# Tuning a nanobody against ferredoxin-thioredoxin reductase

The target is the catalytic chain of ferredoxin-thioredoxin reductase from green plants, an enzyme that relays electrons from ferredoxin to thioredoxins. The site combines a largely hydrophobic helix face with neighbouring loops that carry nonpolar, polar and charged side chains.

Target sequence: MRKFSEQYARKSGTYFCVDKGVTSVVIKGLADHKDSLGAPLCPCRHYDDKSAEAGQGFWNCPCVPMRERKECHCMLFLTPENDFAGRDQTITLDEIRETTANM

Starting nanobody: EVQLVESGGGLVQPGGSLRLSCAASGFYFRLFDMSWVRQAPGKGLEWVATIKRVLGITDYVDSVKGRFTISRDNAKKSLYLQMNSLRAEDTAVYYCAKIDDESGRRFSRGQGTLVTVSS

The predicted pose of the binder on its target:
């Protein structure tokens, strides 16, 4: 999910959060859901039935709100106008491992 | 399964202090805005405070500003409420709340912890 997120940020003209802890945990959450559900279901929402939502795909990253309106509730893909947008479209494996080690 | 377990409530005299804790599990704690809400006897739920997942930005209901402090420890998956200068009007069951959508209207909560402020 890390390389996908970097590529999509570049493609969509969006930036990762100023807080790399958020970025790291979202990427890990997407990877976990891809492994457990077969799809990268958004980790930042409550679902009554994760398997059903993963099957429908509306909230699979990049979700419909992100693709249509650049609205990312996870703050993974932020437009430059967003107060929480950082300056980076990249994140290293070491940064992810350091911030998610206690997950 | 989402679990939120509140603790730290009790009986305290006016002007006293209490620290509430909430242990969270079953979700990515780091990725959710968290709140405290309370319910006084015979009344509805009242929002008390929120702490955002980004930058630790906080907001409070006016009646507790300057007296209560919300905080979080992402490594321990824990939410806290430091309550100082307690008043009788603060008597309520306090709930830890996980904010489930961007509107803030949908949330999950635990069983609550009772705070009684009485002479």
């Amino acid at each position: 999910m890390r390389k996908f997120s970097e590529q999509y940020a570049r493609k969509s003209g969006t930036y990762f959060c100023v807080d790399k802890g958020v970025t790291s945990v979202v990427i890990k959450g997407l990877a976990d859901h891809k492994d457990s559900l077969g799809a990268p279901l958004c980790p930042c929402r409550h679902y009554d039935d994760k398997s059903a939502e993963a099957g429908q795909g509306f909230w699979n990253c990049p979700c419909v709100p992100m693709r249509e309106r650049k609205e990312c509730h996870c703050m993974l893909f932020l437009t430059p106008e967003n107060d929480f947008a950082g300056r980076d479209q990249t994140i290293t494996l070491d940064e992810i491992r350091e911030t998610t080690a206690n997950m | 399964e989402v679990q939120l377990v509140e603790s730290g409530g009790g009986l305290v005299q006016p002007g006293g202090s209490l620290r509430l804790s909430c242990a969270a599990s079953g979700f990515y704690f780091r990725l959710f805005d968290m709140s405290w809400v309370r319910q006084a006897p015979g009344k509805g739920l009242e929002w008390v405070a929120t702490i955002k997942r980004v930058l630790g930005i906080t907001d409070y209901v006016d009646s507790v500003k300057g007296r209560f402090t919300i905080s979080r420890d992402n490594a321990k998956k824990s939410l806290y409420l430091q309550m100082n200068s307690l008043r009788a009007e603060d008597t309520a069951v306090y709930y830890c709340a996980k904010i489930d959508d961007e509107s803030g209207r949908r949330f999950s909560r635990g069983q609550g912890t009772l705070v009684t402020v009485s002479s």

All structures and binding outcomes here are computed predictions, with no laboratory measurement behind them. Residues are numbered sequentially along each chain, not by an antibody scheme. Each variant makes one mutation in the template, the best binder so far.

## 1. R53->F

Problem: If you try R53->F in the binder's CDR2, what outcome for binding do you anticipate?

Solution: Essentially no predicted change, so the template stays. Arginine hydrogen-bonds to the backbone of target H73 and rests against M75. Phenylalanine gives up that bond but lies against target V22, C74 and M75, while binder K98 and D100 gain hydrogen bonds to target H46. These gains may offset the missing bond and some packing lost elsewhere.

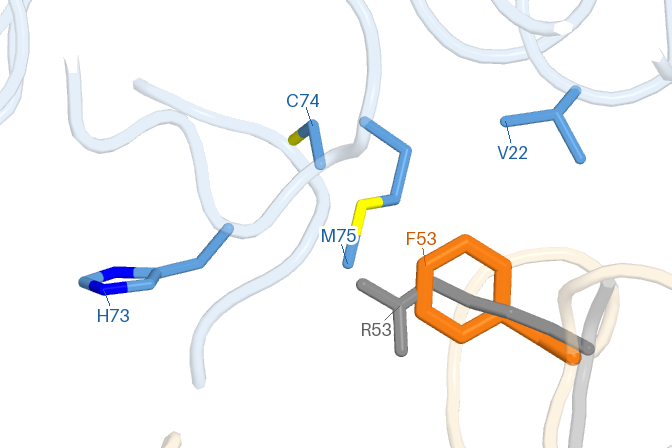
R53->F is shown with the old side chain in gray, the new one in orange and target V22, H73, C74 and M75 in blue. Throughout, dashed lines are the polar contacts of just the one model drawn; the description keeps to bonds found in a majority of the models.

## 2. R53->L

Problem: In your view, is the R53->L variant a gain or a loss for binding?

Solution: A predicted loss. Leucine reaches only target V22, giving up H73 and M75, and binder L31 loses its own contact with V22. It probably recovers too little packing to replace what arginine supplies.

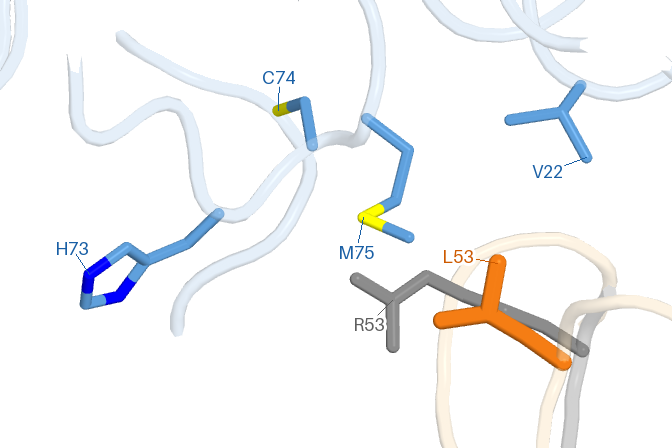
R53->L is shown beside target V22, H73, C74 and M75.

## 3. R30->E

Problem: Would R30->E in CDR1 leave the nanobody binding any differently from the template?

Solution: Yes, it is predicted to bind far more weakly. Arginine forms a salt bridge with target D19 and leans on V25, whereas the glutamate variant cannot be placed reliably on the target. Repulsion between the new carboxylate and target D19 is a likely cause.

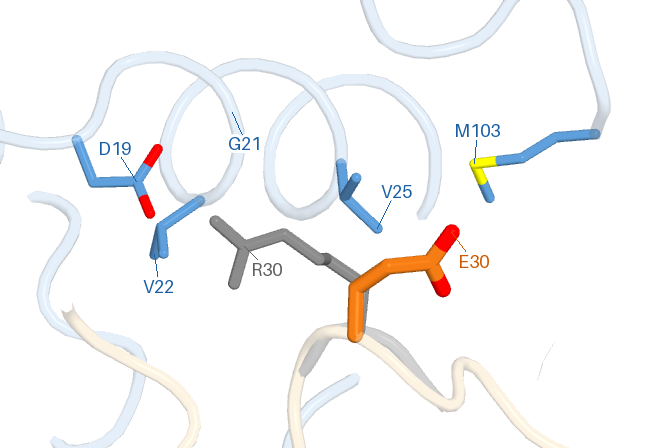
R30->E appears with target D19, G21, V22, V25 and M103.

## 4. R30->F

Problem: What do you expect for binding if the binder carries R30->F?

Solution: A large predicted decline. The template's contacts with target D19 and V25 give way to an uncertain binding arrangement. An aromatic ring could suit a valine surface, but it cannot pair with an aspartate's charge, which suggests that the salt bridge matters.

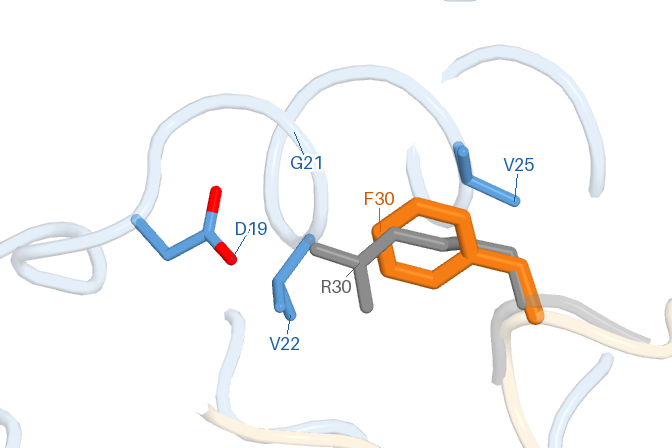
R30->F is drawn with target D19, G21, V22 and V25.

## 5. Y28->R

Problem: Would you call Y28->R in CDR1 a gain or a loss for binding?

Solution: A loss, as modelled. Tyrosine spreads across target V25, G29, P43 and M103 and hydrogen-bonds to D32. Arginine keeps target G29, forms a salt bridge with D32 and both touches and hydrogen-bonds to H33, but it also approaches the positive charge of target K50. The lost nonpolar packing and this repulsion may outweigh the new polar contacts.

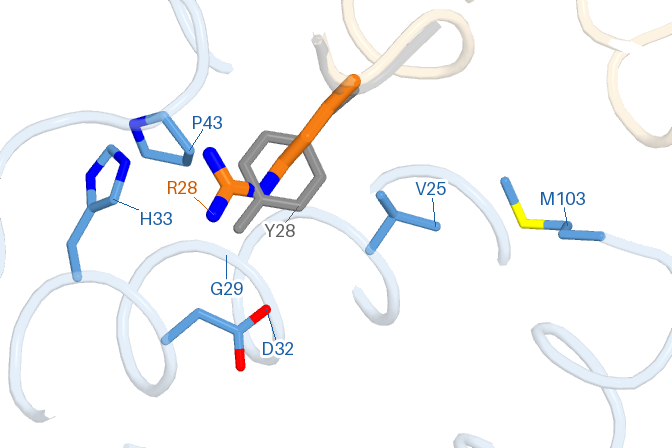
Y28->R is shown among target V25, G29, D32, H33, P43 and M103.

## 6. R53->Q

Problem: Does R53->Q change how well the nanobody binds, compared with the template?

Solution: Yes, computed binding is weaker. Glutamine only grazes target D19, V22 and M75 and lacks arginine's bond to the H73 backbone. Binder L31 and V54 also lose contact with target V22 and C17, respectively, so the mutation seems to loosen its surroundings without compensation.

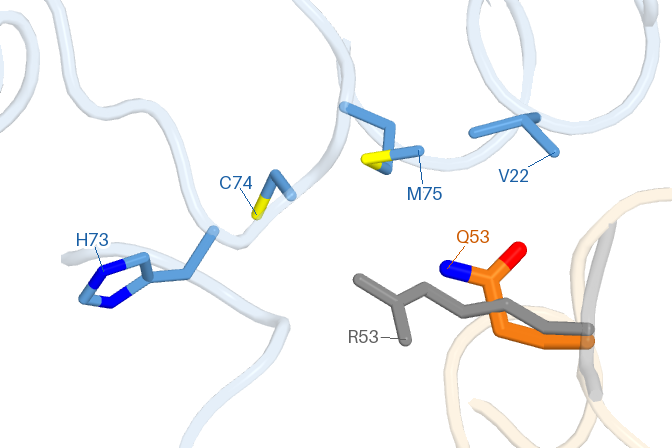
R53->Q appears beside target V22, H73, C74 and M75.

## 7. R30->S

Problem: If you put R30->S into the binder, what happens to binding?

Solution: A predicted decline, though milder than with glutamate or phenylalanine. Serine makes no salt bridge with target D19 and just brushes V25. Being small and neutral, it plausibly forfeits arginine's contribution without adding an opposing charge or a bulky ring.

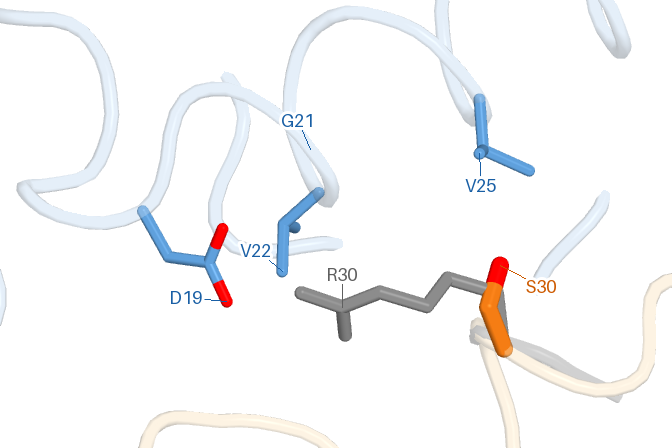
R30->S is drawn beside target D19, G21, V22 and V25.

## 8. Y28->V

Problem: Is the Y28->V variant, in your judgement, a gain or a loss?

Solution: A loss in predicted binding. Of tyrosine's partners, valine keeps only target M103, and the hydrogen bond to D32 disappears. Binder L31 and R53 also slip away from target V22 and M75, respectively. Valine is hydrophobic but appears too short to span this patch.

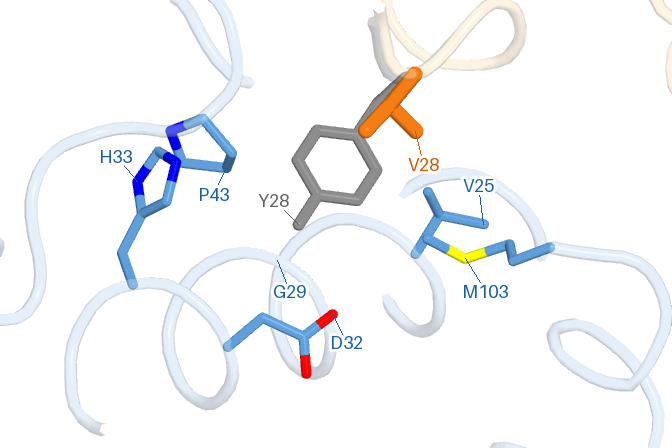
Y28->V appears with target V25, G29, D32, H33, P43 and M103.

## 9. D100->Q

Problem: Would D100->Q in CDR3 make the nanobody bind any differently?

Solution: No, predicted binding is about the same, and the template keeps aspartate. Both side chains sit against target H46, although the variant loses the contact between binder R53 and target M75. A negative charge seems unnecessary for resting on this histidine.

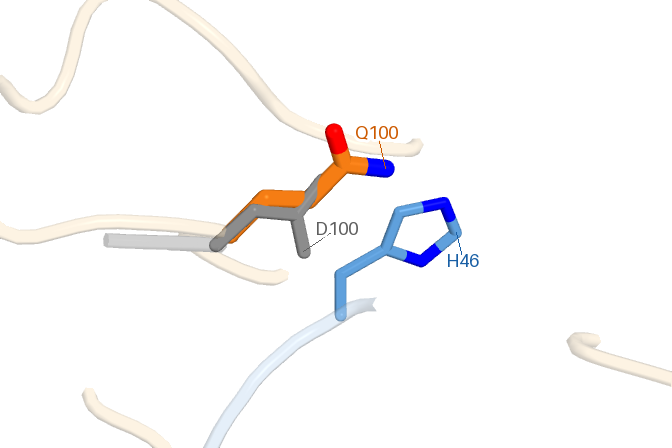
D100->Q is shown next to target H46.

## 10. L31->P

Problem: What outcome for binding do you anticipate from L31->P in CDR1?

Solution: A steep computed decline. Leucine nestles between V22, V25 and V26 on the target helix and P43 and C44 on a target loop. With proline, no dependable complex emerges. Proline has less reach and restricts the backbone, so it may both vacate this hydrophobic pocket and distort CDR1.

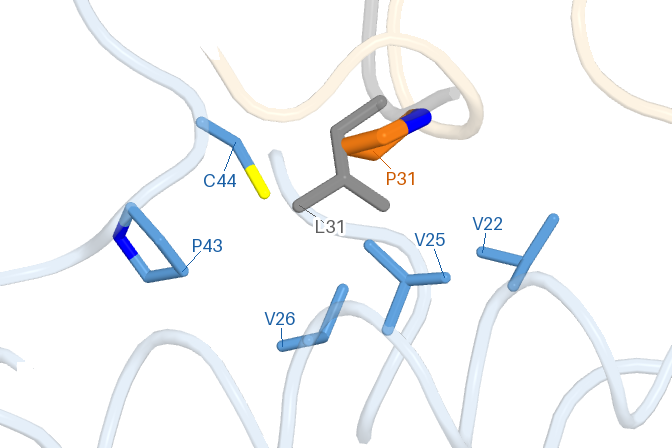
L31->P is drawn among target V22, V25, V26, P43 and C44.

## 11. F32->L

Problem: Do you see F32->L in CDR1 as a gain or a loss for binding?

Solution: Seemingly neither; the prediction is a wash, and the template stands. Phenylalanine lies against target C44 and R45, while leucine only skims C44, and binder Y28 loses target V25. The ring's contacts apparently contribute little that leucine cannot match.

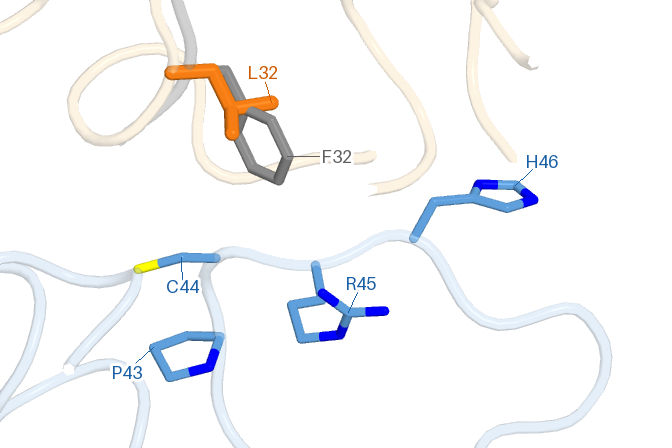
F32->L appears beside target P43, C44, R45 and H46.

## 12. L31->F

Problem: Does the L31->F variant bind any differently from the template?

Solution: Yes, far more weakly in the prediction. Leucine's fit against target V22, V25, V26, P43 and C44 is lost, and the variant has no trustworthy placement. Since phenylalanine is also hydrophobic, the pocket probably selects for size and shape as well.

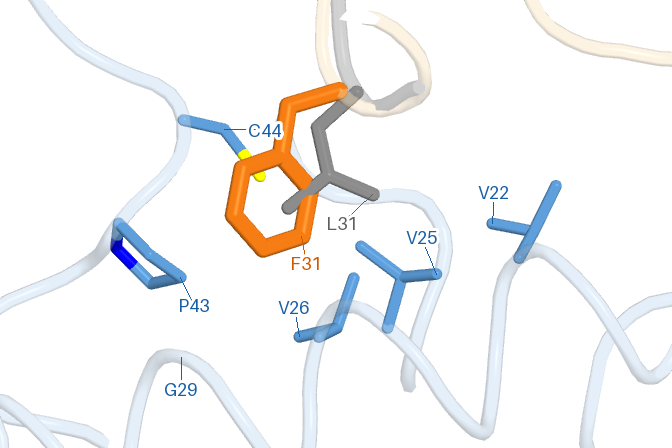
L31->F is shown with target V22, V25, V26, G29, P43 and C44.

## 13. R106->Q

Problem: If you try R106->Q in CDR3, how do you expect binding to respond?

Solution: Essentially no change is predicted, so arginine stays. Its salt bridge with target D48 vanishes, and glutamine finds no lasting partner. Salt bridges can differ greatly in value, and this one may barely repay the cost of taking its charges out of water.

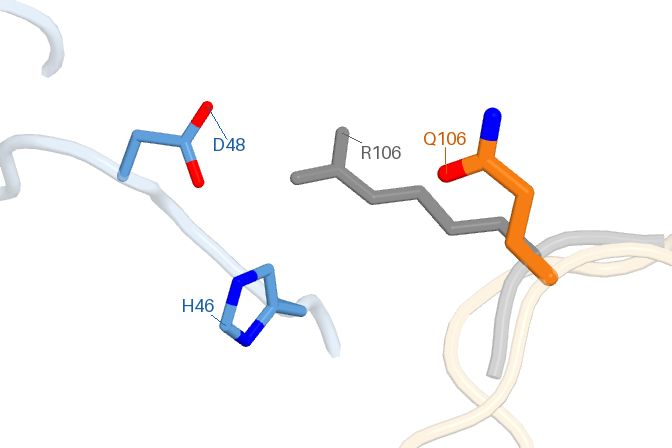
R106->Q is drawn with target H46 and D48.

## 14. E102->Y

Problem: In your view, is E102->Y in CDR3 a gain or a loss for binding?

Solution: A predicted gain, and this variant becomes the template. Glutamate touches and hydrogen-bonds to target H73. Tyrosine drops the bond but lies against both E71 and H73 of the target, while binder Y28 loses target V25. The broader packing may help, as may removing a negative charge near target E71.

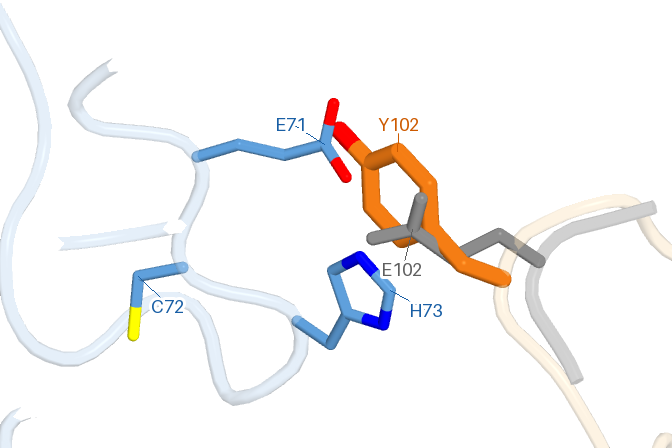
E102->Y appears with target E71, C72 and H73.

## 15. F32->W

Problem: Would F32->W leave the nanobody binding any differently from the new template?

Solution: Yes, it is modelled to bind more weakly. Tryptophan contacts target C44 and R45 just as phenylalanine does. Binder R106 gains a hydrogen bond to target H46, but binder Y102 loses target E71. The larger ring may nudge CDR3 out of its preferred position.

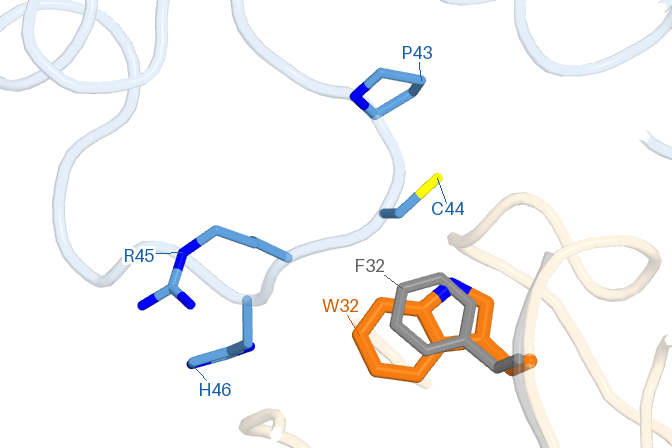
F32->W is shown beside target P43, C44, R45 and H46.

## 16. R53->N

Problem: What effect on binding do you anticipate from R53->N?

Solution: Essentially none is predicted, and the mutation is not kept. In this template arginine's only contact is its hydrogen bond to the backbone of target H73. Asparagine merely brushes target D19 and V22, but binder K52 now meets target F84, which may compensate.

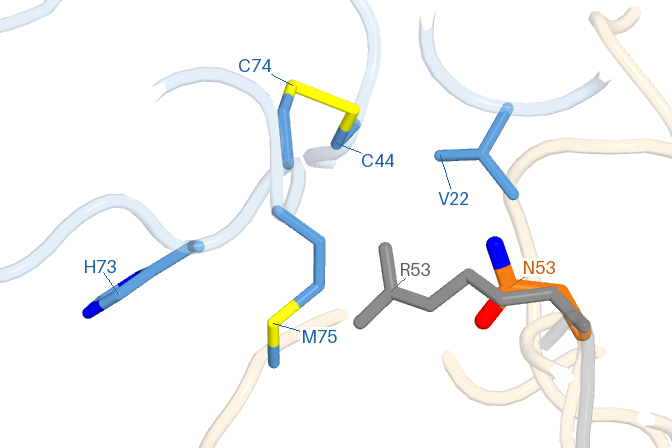
R53->N is drawn with target V22, C44, H73, C74 and M75.

## 17. R53->K

Problem: Would you judge the R53->K variant a gain or a loss for binding?

Solution: A computed gain, so K53 joins Y102 in the template. Lysine makes the same hydrogen bond to the backbone of target H73 as arginine. Its smaller charged tip might fit more easily, but the contacts at this position do not explain the improvement.

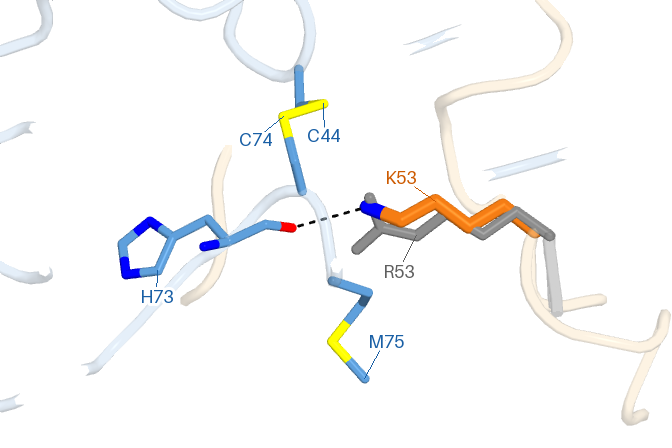
R53->K appears beside target C44, H73, C74 and M75.

## 18. L55->R

Problem: Does L55->R in CDR2 alter binding relative to the template?

Solution: Yes, predicted binding is weaker. Leucine rests on target V18 and D19, and its backbone hydrogen-bonds to D19. Arginine keeps only target V18, and binder R30 loses target G21. No new salt bridge forms with target D19, perhaps because binder R30 already pairs with it.

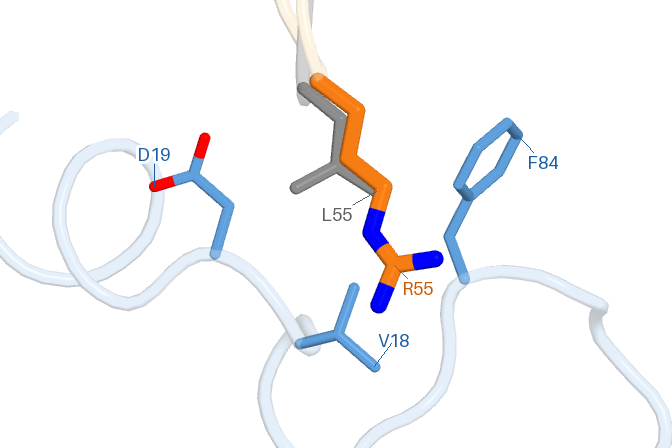
L55->R is shown with target V18, D19 and F84.

## 19. R30->F

Problem: If you try R30->F in the template carrying K53 and Y102, what do you expect for binding?

Solution: A large predicted decline again. Phenylalanine keeps arginine's packing against target G21, V22 and V25 but loses the salt bridge with D19. Binder L55 and Y102 also lose target V18 and E71, respectively. Because the local packing survives, the missing charge pair is a likely cause, perhaps compounded by the ring's bulk.

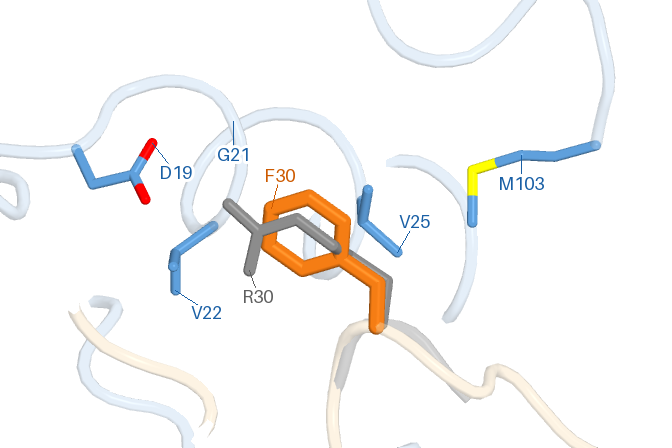
R30->F is drawn among target D19, G21, V22, V25 and M103.

## The resulting design

The best design carries E102->Y and R53->K. It is predicted to bind better than the starting nanobody, with moderate confidence in its modelled interface.

Final sequence: EVQLVESGGGLVQPGGSLRLSCAASGFYFRLFDMSWVRQAPGKGLEWVATIKKVLGITDYVDSVKGRFTISRDNAKKSLYLQMNSLRAEDTAVYYCAKIDDYSGRRFSRGQGTLVTVSS

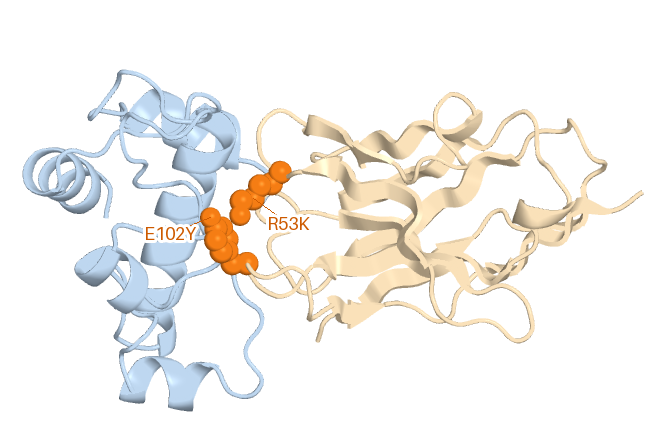
The final complex shows the target in pale blue and the binder in pale orange, with binder K53 and Y102 as orange spheres.

## What this target wants from a binder

The predictions favor an interface anchored by CDR1. Binder R30 supplies a long, positive side chain for target D19, and binder L31 fits the hydrophobic pocket between the target's helix and its P43 and C44. At binder position 28, tyrosine offers both a broad ring for packing and a hydrogen bond to target D32.

Around this core, the predictions favor lysine at binder position 53 for the backbone of target H73, tyrosine at 102 against target E71 and H73, and leucine over arginine at 55 beside target V18 and D19. Binder V54 and I57 cover target F84, though neither is tested. Binder positions 100 and 106 each tolerate glutamine, and position 32 accepts leucine as well as phenylalanine.

The predictions argue most strongly against an acidic or aromatic replacement for binder R30 and against proline or phenylalanine at position 31. Lesser but clear penalties follow serine at 30, valine or arginine at 28, tryptophan at 32, and leucine or glutamine at 53.